# Substitutions in a minibinder against the YcgL domain protein Q91_2157

The target is Q91_2157, a YcgL domain-containing protein from Gammaproteobacteria. Its binding site combines strands that carry hydrophobic and charged side chains with neighbouring loops rich in charged residues.

Target sequence: MSRVKEISCAIYKTAKRDGLYLYVKEQDDFSDVPVEVMQQFPVPEHVFDLELSAERSLAREDVLVVMKNLETQGFHLQMPPKNEDPIDTITLPDSLHG

The starting design is a helical minibinder of 93 residues: SELELSPEELRLFKRFIRRMKDVPGDFSDFELAAQLLGSMTPRELRKFYRRQVRRFRRKYGVSAREFKRFVRRVARGEMTPEAFRRELERRAQ

Predicted starting complex, target first:
């Protein structure tokens, strides 16, 4: 089976921007997170641990996209729903898709 | 114990989360929790509750008993989310 049925994640917030959330596969492991993203999380604040699966619904995110990002790049960044500030201009490399 | 939630208290905590979801800053954990409420198990919700008790004790000096009372009051509409935020921020000075 090449697909992961379930993936654990730890979710972090930042005092720099309400509504900006960083998902990683393991608590306190930001090694796969680009430095540009980590500039927004100078003191990452852990919010929650969650196990994701295709059957779990997220109100503002597609769970399958989050799981794919965690599997393929090791993190997922959830942007605030309103007031798209300069962080939206951070260019994240999608070249991993080839 | 004071860290345990009865089924009724769990329902009140869910309502508290929904009412707190728009309060910014230190309270933004509840915005994320509100996004997840549709799929959170009781076990996950109790784990989140215990984390909040610990966080509020550390940041605001709020005991577990006192936090449960605040949760109940906000959930029942006896105290507004903004009044709760102001009370806690006053304690942190």
């Amino acid at each position: 089976m090449s697909r992961v049925k379930e993936i654990s994640c730890a979710i972090y917030k930042t005092a720099k921007r309400d509504g900006l959330y960083l998902y990683v596969k393991e608590q306190d492991d930001f090694s796969d997170v680009p430095v540009e993203v980590m500039q927004q999380f100078p003191v990452p604040e852990h919010v929650f641990d969650l196990e994701l699966s295709a059957e779990r619904s997220l109100a503002r995110e597609d769970v399958l996209v989050v799981m794919k990002n965690l599997e393929t790049q090791g993190f997922h960044l959830q942007m605030p729903p309103k007031n798209e500030d300069p962080i939206d201009t951070i260019t994240l490399p999608d070249s991993l898709h080839g | 114990s004071e860290l345990e939630l009865s089924p009724e208290e769990l329902r009140l905590f869910k309502r508290f989360i929904r009412r707190m979801k728009d309060v910014p800053g230190d309270f933004s954990d509840f915005e994320l929790a509100a996004q997840l409420l549709g799929s959170m198990t009781p076990r996950e919700l109790r784990k989140f509750y215990r984390r909040q008790v610990r966080r509020f004790r550390r940041k605001y000096g709020v005991s577990a008993r006192e936090f449960k009372r605040f949760v109940r009051r906000v959930a029942r509409g006896e105290m507004t989310p903004e009044a709760f935020r102001r009370e806690l921020e006053r304690r942190a000075q």

On the target, Y21, V47, F48 and L50 form a largely hydrophobic surface, bordered by K13, D18, E45, R56 and R60. The binder meets it with helix 2, helix 3 and the loop between them.

Each trial alters the working design, meaning the best design so far, and is judged against it. All structures and effects described here come from computational prediction and have not been checked by experiment.

## Trial 1: Q52→E

Q52→E, in helix 3, is predicted to be harmful. Binder Q52 has no lasting contact with the target, and the variant cannot be placed reliably, so contacts do not explain the result. The starting sequence remains the working design.

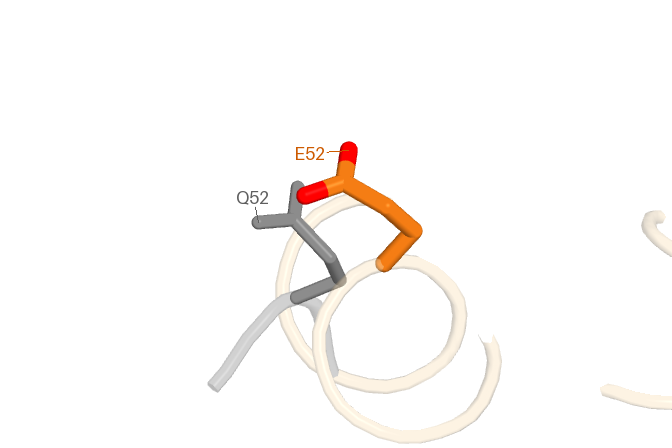
Q52→E is shown with the old side chain gray and the new one orange; target residues, blue in close-ups, are too distant to appear here. Dashes in these pictures mark polar contacts in a single prediction; some don't hold up in repeat predictions, and the text doesn't count them.

## Trial 2: E44→R, K47→E, F48→L and R51→L

With E44→R, K47→E, F48→L and R51→L, the design is predicted to bind worse. Beforehand, binder E44 forms a salt bridge with target R56, binder F48 rests against the target's own F48, and binder R51 hydrogen-bonds to the backbone of target V47. Binder K47 has no regular partner.

The variant's position is uncertain. An arginine facing target R56 could be repelled, and leucine offers less surface than phenylalanine, but neither effect is isolated. The set is dropped.

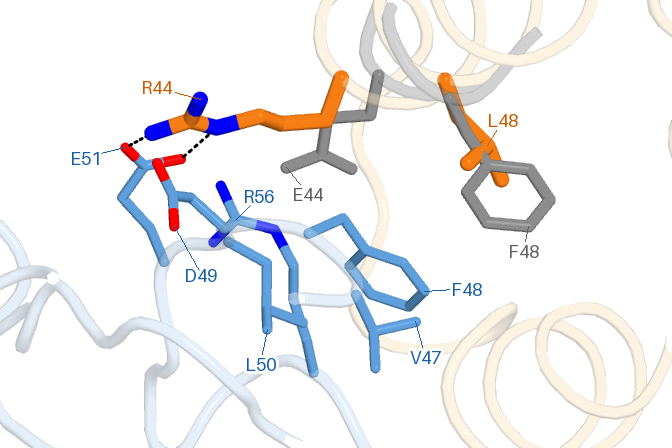
E44→R and F48→L are shown with target V47, F48, L50 and R56.

## Trial 3: Q35→E, L36→N and R51→S

The combination of Q35→E, L36→N and R51→S is predicted to be harmful and is not kept. Binder Q35 lies against target R60, hydrogen-bonds to target Q78 and shares a backbone hydrogen bond with target A59. Binder L36 touches target L50.

No dependable model of the new complex emerges. Placing a polar asparagine against a hydrophobic surface is one plausible cost, since the amide would give up water without gaining a good partner.

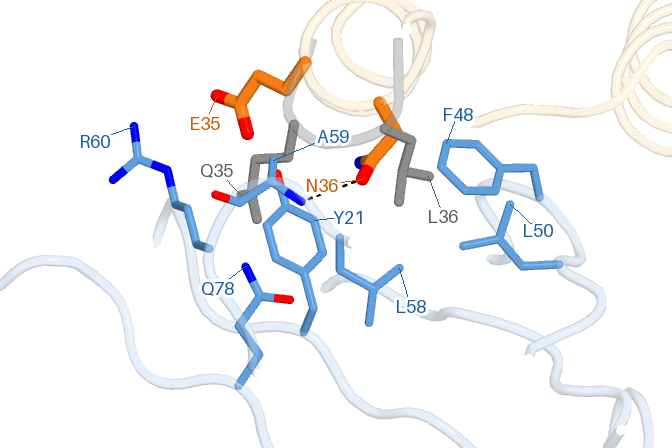
Q35→E and L36→N appear beside target L50, A59, R60 and Q78.

## Trial 4: L32→I, Q35→G and R86→A

The variant carrying L32→I, Q35→G and R86→A is predicted to bind worse and is set aside. Binder L32 nestles among target I11, Y21 and V47, while binder R86, in helix 5, has no stable target contact.

The new contacts cannot be assigned with confidence. Isoleucine branches closer to the backbone than leucine and may fit differently, and flexible glycine may weaken helix 2.

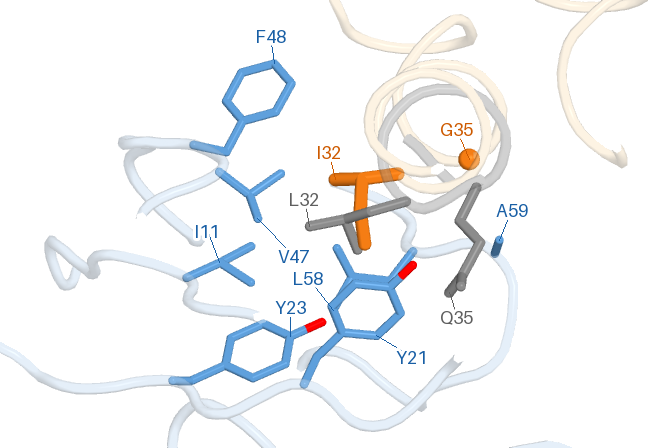
L32→I and Q35→G are drawn with target I11, Y21, V47 and A59.

## Trial 5: S28→D, D29→E, S39→D and R51→Y

Together, S28→D, D29→E, S39→D and R51→Y are predicted to be harmful. In the working design, target K13 forms a hydrogen bond with binder S28 and a salt bridge with binder D29. Binder S39 hydrogen-bonds to the backbone of target S57, as binder R51 does to that of target V47.

Changing the charge or reach of these side chains may upset those bonds, although the variant's placement is too uncertain to tell. The working design stands.

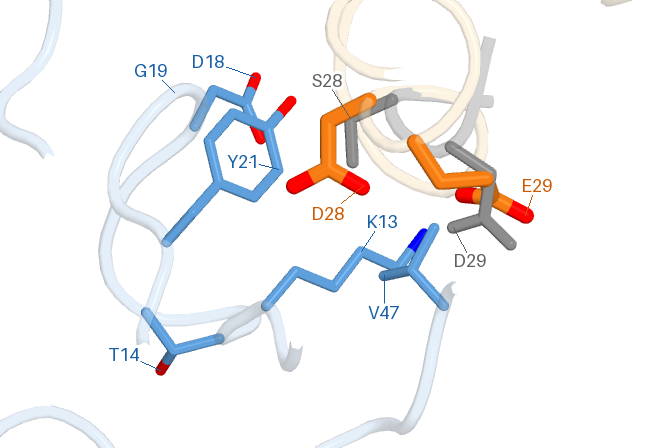
S28→D and D29→E are overlaid on the earlier design's pose, near target K13, D18, Y21 and V47.

## Trial 6: D26→Y, D29→N, Q35→F and R51→A

After D26→Y, D29→N, Q35→F and R51→A, the design is predicted to bind far worse, and the set is discarded. Binder D26 originally just grazes target K13. Asparagine at binder position 29 cannot keep the salt bridge to that lysine, and phenylalanine and alanine cannot make the side-chain hydrogen bonds of binder Q35 and R51. With no reliable structure for the variant, the loss cannot be traced further.

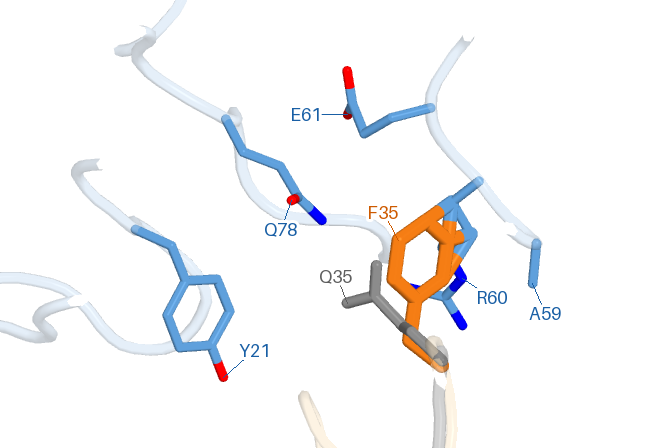
Q35→F is shown among target Y21, A59, R60 and Q78.

## Trial 7: D29→Q, Q35→E, S39→T and R51→S

The combination of D29→Q, Q35→E, S39→T and R51→S is predicted to be helpful and becomes the working design. Binder Q29 lies against target K13 and V47 without the former salt bridge. Binder E35 gives up the hydrogen bonds to target A59 and Q78 but pairs its charge with target R60. Binder T39 keeps the bond to the backbone of target S57, rests against that residue and adds a backbone hydrogen bond to target R56. Binder S51 only brushes target V47.

The hydrophobic contacts shift too: binder L32 trades target V47 for F48, and binder L36 trades target L50 for L58. No single substitution can claim the gain. Because Q35→E and R51→S also occur in trial 3, suspicion for that loss falls on L36→N.

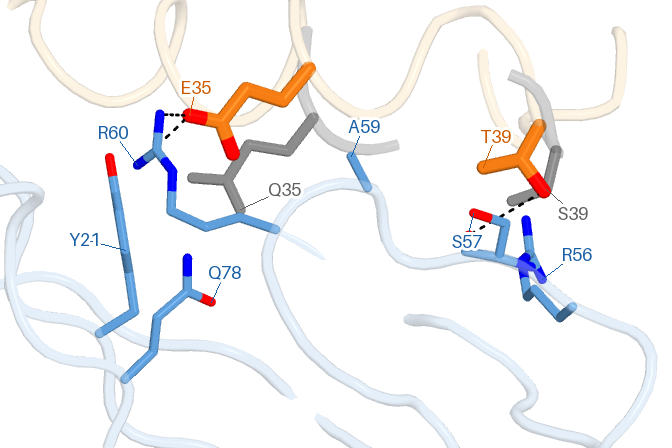
Q35→E and S39→T appear with target R56, S57, A59 and R60.

## Trial 8: D26→Y

On its own, D26→Y is predicted to be very harmful, so the aspartate stays. Binder D26 sits in a loop near the like charge of target E45, which makes its removal look attractive. The variant has no trustworthy placement, and the contacts leave the loss unexplained. The loop may depend on aspartate or lack room for a ring, which could also contribute to the outcome of trial 6.

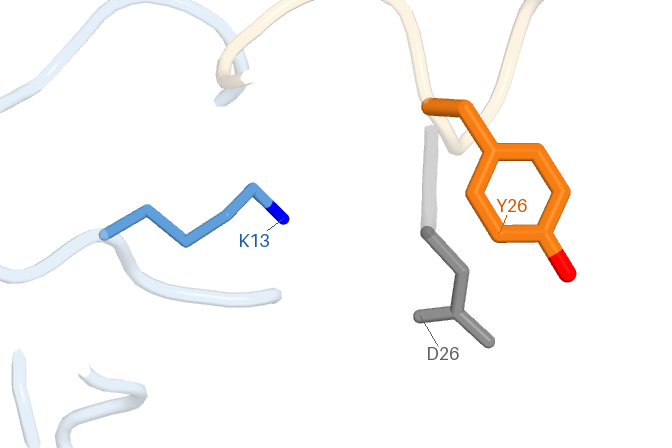
D26→Y is overlaid on the earlier design's pose, beside target K13.

## Trial 9: S28→K

With S28→K, the design is predicted to bind worse. Binder S28 hydrogen-bonds to target K13, touches target D18 and makes a backbone hydrogen bond to target Y21. Lysine keeps the latter contacts and reaches target G19, but loses the bond to K13. That loss may outweigh the added contact, and serine is retained.

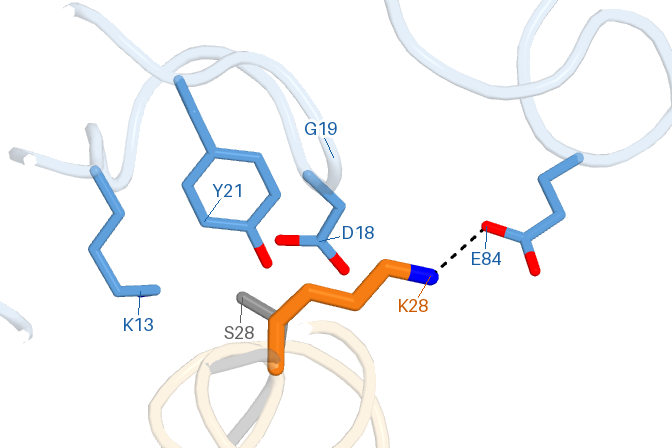
S28→K is drawn with target K13, D18, G19 and Y21.

## Trial 10: S28→V

S28→V is predicted to be harmful and is not adopted. Valine sits against target K13 and D18 and preserves the backbone bond to target Y21. It has no hydroxyl to bond with the lysine, however, and a nonpolar group probably suits these charged neighbours poorly.

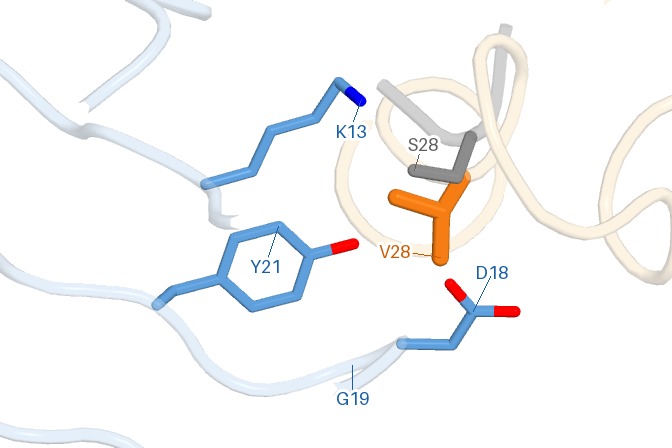
S28→V is shown beside target K13, D18, G19 and Y21.

## Trial 11: S28→R

The S28→R variant is predicted to bind worse. Arginine gains a salt bridge with target D18, but it loses the hydrogen bond to target K13 and approaches the positive charge of target R60. Lysine, valine and arginine all exceed serine in size and all forfeit that bond, suggesting that a small polar residue fits here. Binder S28 stays.

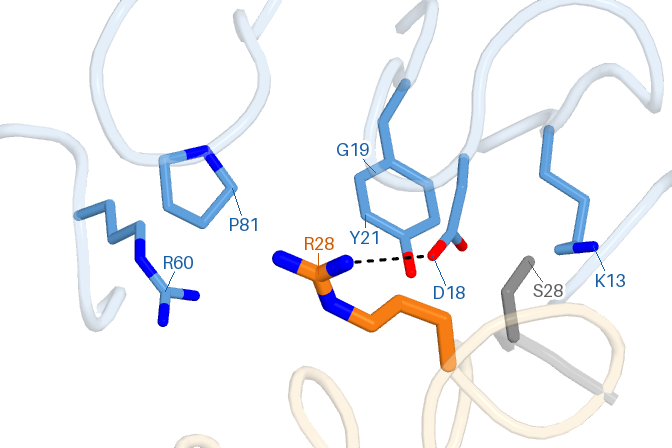
S28→R appears among target K13, D18, Y21 and R60.

## Trial 12: E31→D, K47→N and R55→H

With E31→D, K47→N and R55→H, the design is predicted to bind far better, and all three are carried forward. Shortening binder E31 breaks its salt bridge with target R60, and binder N47 loses the lysine's faint contact with target D49. Binder R55 pairs with target E45 but lies near the like charge of target K13, whereas histidine only skims E45.

Elsewhere, binder E44 gains contact with target L50 and a hydrogen bond to the backbone of target E51, while binder S51 bonds to the backbone of target H46. Less repulsion and a better seating of helix 3 may explain the gain, though the substitutions are not separated.

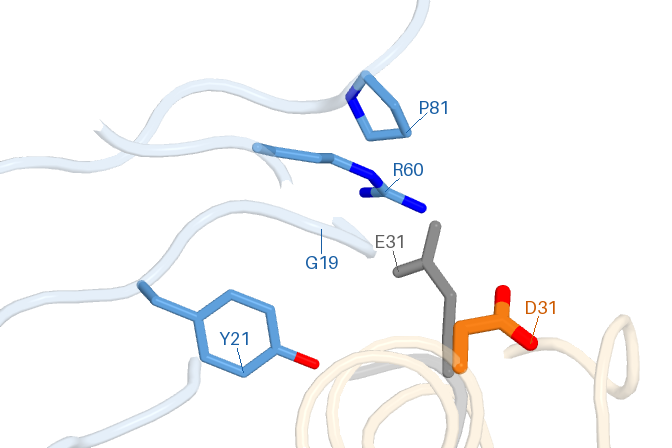
E31→D is drawn with target G19, Y21, R60 and P81.

## Trial 13: T80→S

T80→S is predicted to be harmless, leaving the design about level. Neither side chain at this binder loop position engages the target, which fits the neutral outcome. The working design keeps threonine.

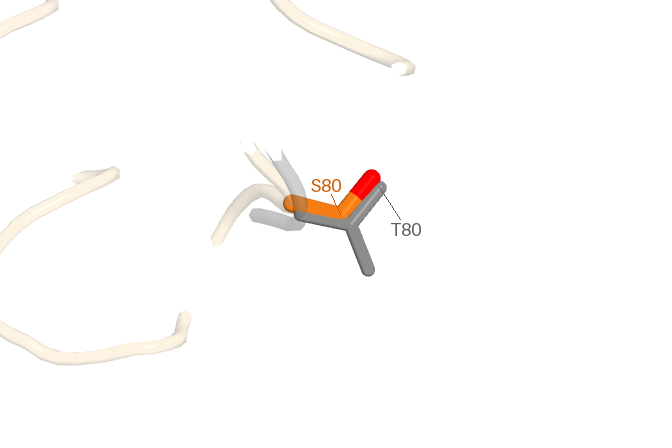
T80→S is shown with no target residue near enough to draw.

## Trial 14: M20→I, Q29→E and R43→K

Together, M20→I, Q29→E and R43→K are predicted to be very harmful and are dropped. Binder positions 20 and 43 have no lasting target contact before or after. Binder E29 gains a salt bridge with target K13, but both it and binder D26 now lie near the negative charge of target D18. Binder G25 also loses its backbone hydrogen bonds to target K13 and D18.

Crowded negative charges may displace the binder loop, although an effect of M20→I on the fold cannot be excluded.

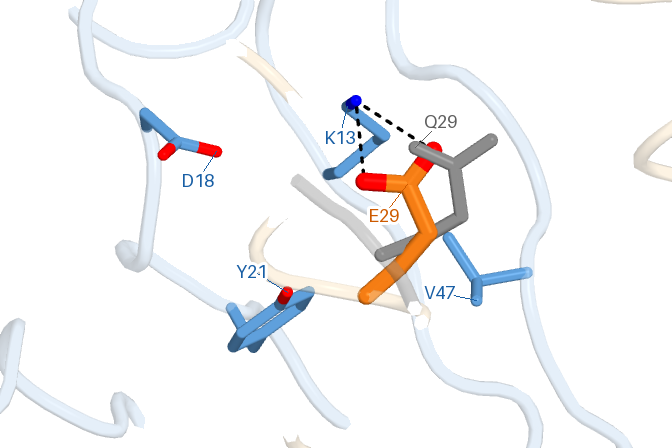
Q29→E appears with target K13, D18, Y21 and V47.

## Trial 15: F48→R

The F48→R variant is predicted to bind far worse. Binder F48 lays its ring against target V47 and F48, and with arginine the complex has no well-defined arrangement. The likely cause is the exchange of a hydrophobic contact for a charge that is costly to bury. Phenylalanine remains.

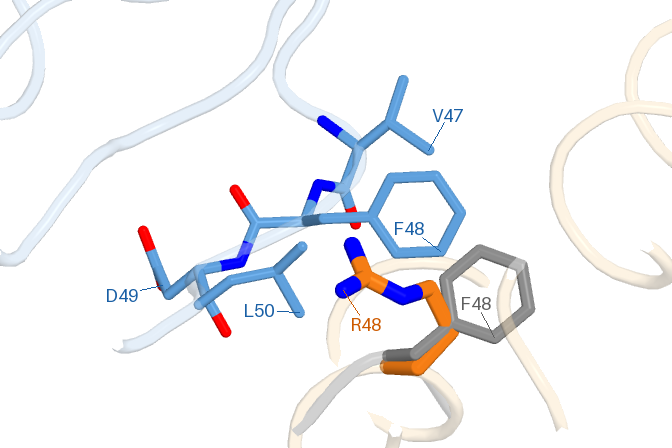
Binder F48→R is overlaid on the earlier design's pose, facing target V47, F48, D49 and L50.

## Trial 16: S28→D, T39→S and R58→K

The set S28→D, T39→S and R58→K is predicted to be harmful and is not kept. Binder D28 gains a salt bridge with target K13 and hydrogen bonds to target G19 and Y21, but sits beside the like charge of target D18. Binder S39 bonds to target R56 while losing target S57, and binder position 58 stays out of contact.

The bonds from binder G25 to target K13 and from binder S51 to target H46 also disappear. These losses and the repulsion may together outweigh the new bonds.

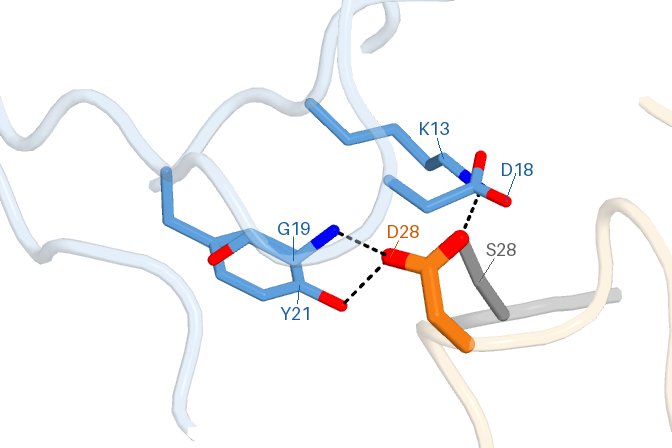
S28→D is shown among target K13, D18, G19 and Y21.

## Trial 17: E35→A

E35→A is predicted to be helpful and enters the working design. Binder E35 forms a salt bridge with target R60, whereas alanine makes only glancing contact with target A59 and R60. Binder D31 now takes over the salt bridge. A single acidic partner may be enough for this arginine, and alanine's strong helical preference may also steady helix 2.

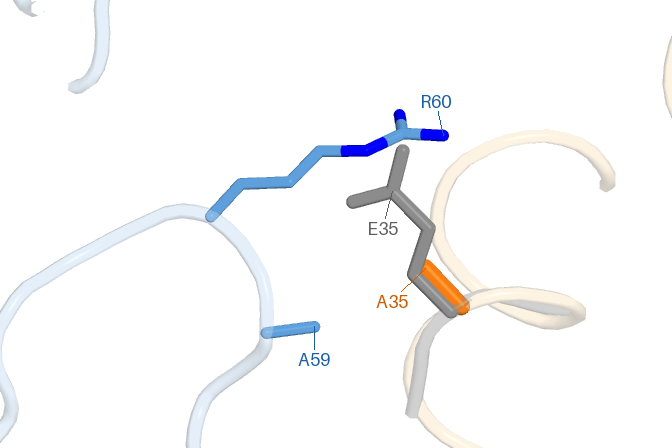
E35→A is drawn beside target A59 and R60.

## Trial 18: Q29→L, D31→K and A35→E

With Q29→L, D31→K and A35→E, the design is predicted to bind far worse. Binder L29 leaves target K13 and lies against target Y21, V47 and F48. Binder K31 has no stable partner, and the salt bridge with target R60 returns to binder E35. Binder D26 gains bonds to target K13, but binder G25 loses its backbone bonds to target K13 and D18, as in trial 14.

Disturbing this loop and reversing trial 17 may both contribute. The working design is unchanged.

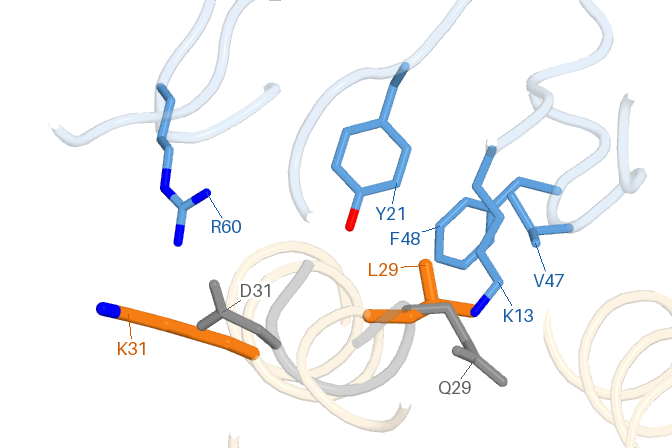
Q29→L and D31→K appear with target K13, Y21, V47, F48 and R60.

## The resulting design

The best design overall is that of trial 17, which is predicted to bind far better than the start and has a confidently modelled interface. Relative to the start, it carries D29→Q, E31→D, Q35→A, S39→T, K47→N, R51→S and R55→H.

Final sequence: SELELSPEELRLFKRFIRRMKDVPGDFSQFDLAAALLGTMTPRELRNFYRSQVRHFRRKYGVSAREFKRFVRRVARGEMTPEAFRRELERRAQ

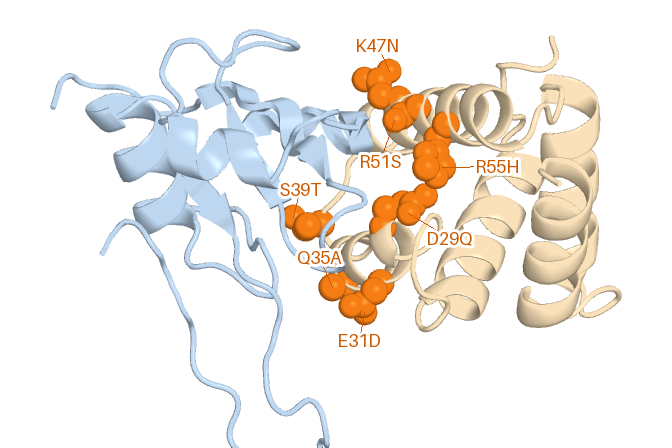
The final complex shows the target in pale blue and the binder in pale orange, with side chains that differ from the start as orange spheres.

## What this target wants from a binder

The predictions favor a hydrophobic centre, in which binder L32, A33, L36, M40 and F48 surround target F48 and extend to target Y21, V47, L50 and L58. Of these binder positions, only 48 is tested alone, and there phenylalanine is strongly preferred to arginine.

Around that centre, the favored design relies on polar contacts, many of them to the target's backbone. Binder T39 bonds to target R56, binder E44 to target E51 and R56, and binder S51 to target H46 and V47. Binder K59 pairs with target E45. Facing target R60, the preferred arrangement is an aspartate at binder position 31 with a small alanine at 35.

Near target K13 and D18, the predictions favor a small serine at binder position 28, a neutral glutamine at 29, and a loop that retains D26 and the backbone bonds of G25.

The predictions argue against larger residues at binder position 28, tyrosine at 26, arginine at 48 and glutamate at 52. Less certainly, they disfavor a polar residue at 36 and extra negative charge near target D18. A new salt bridge is not enough to improve predicted binding, so each should be weighed against the like charges nearby and the hydrogen bonds it displaces.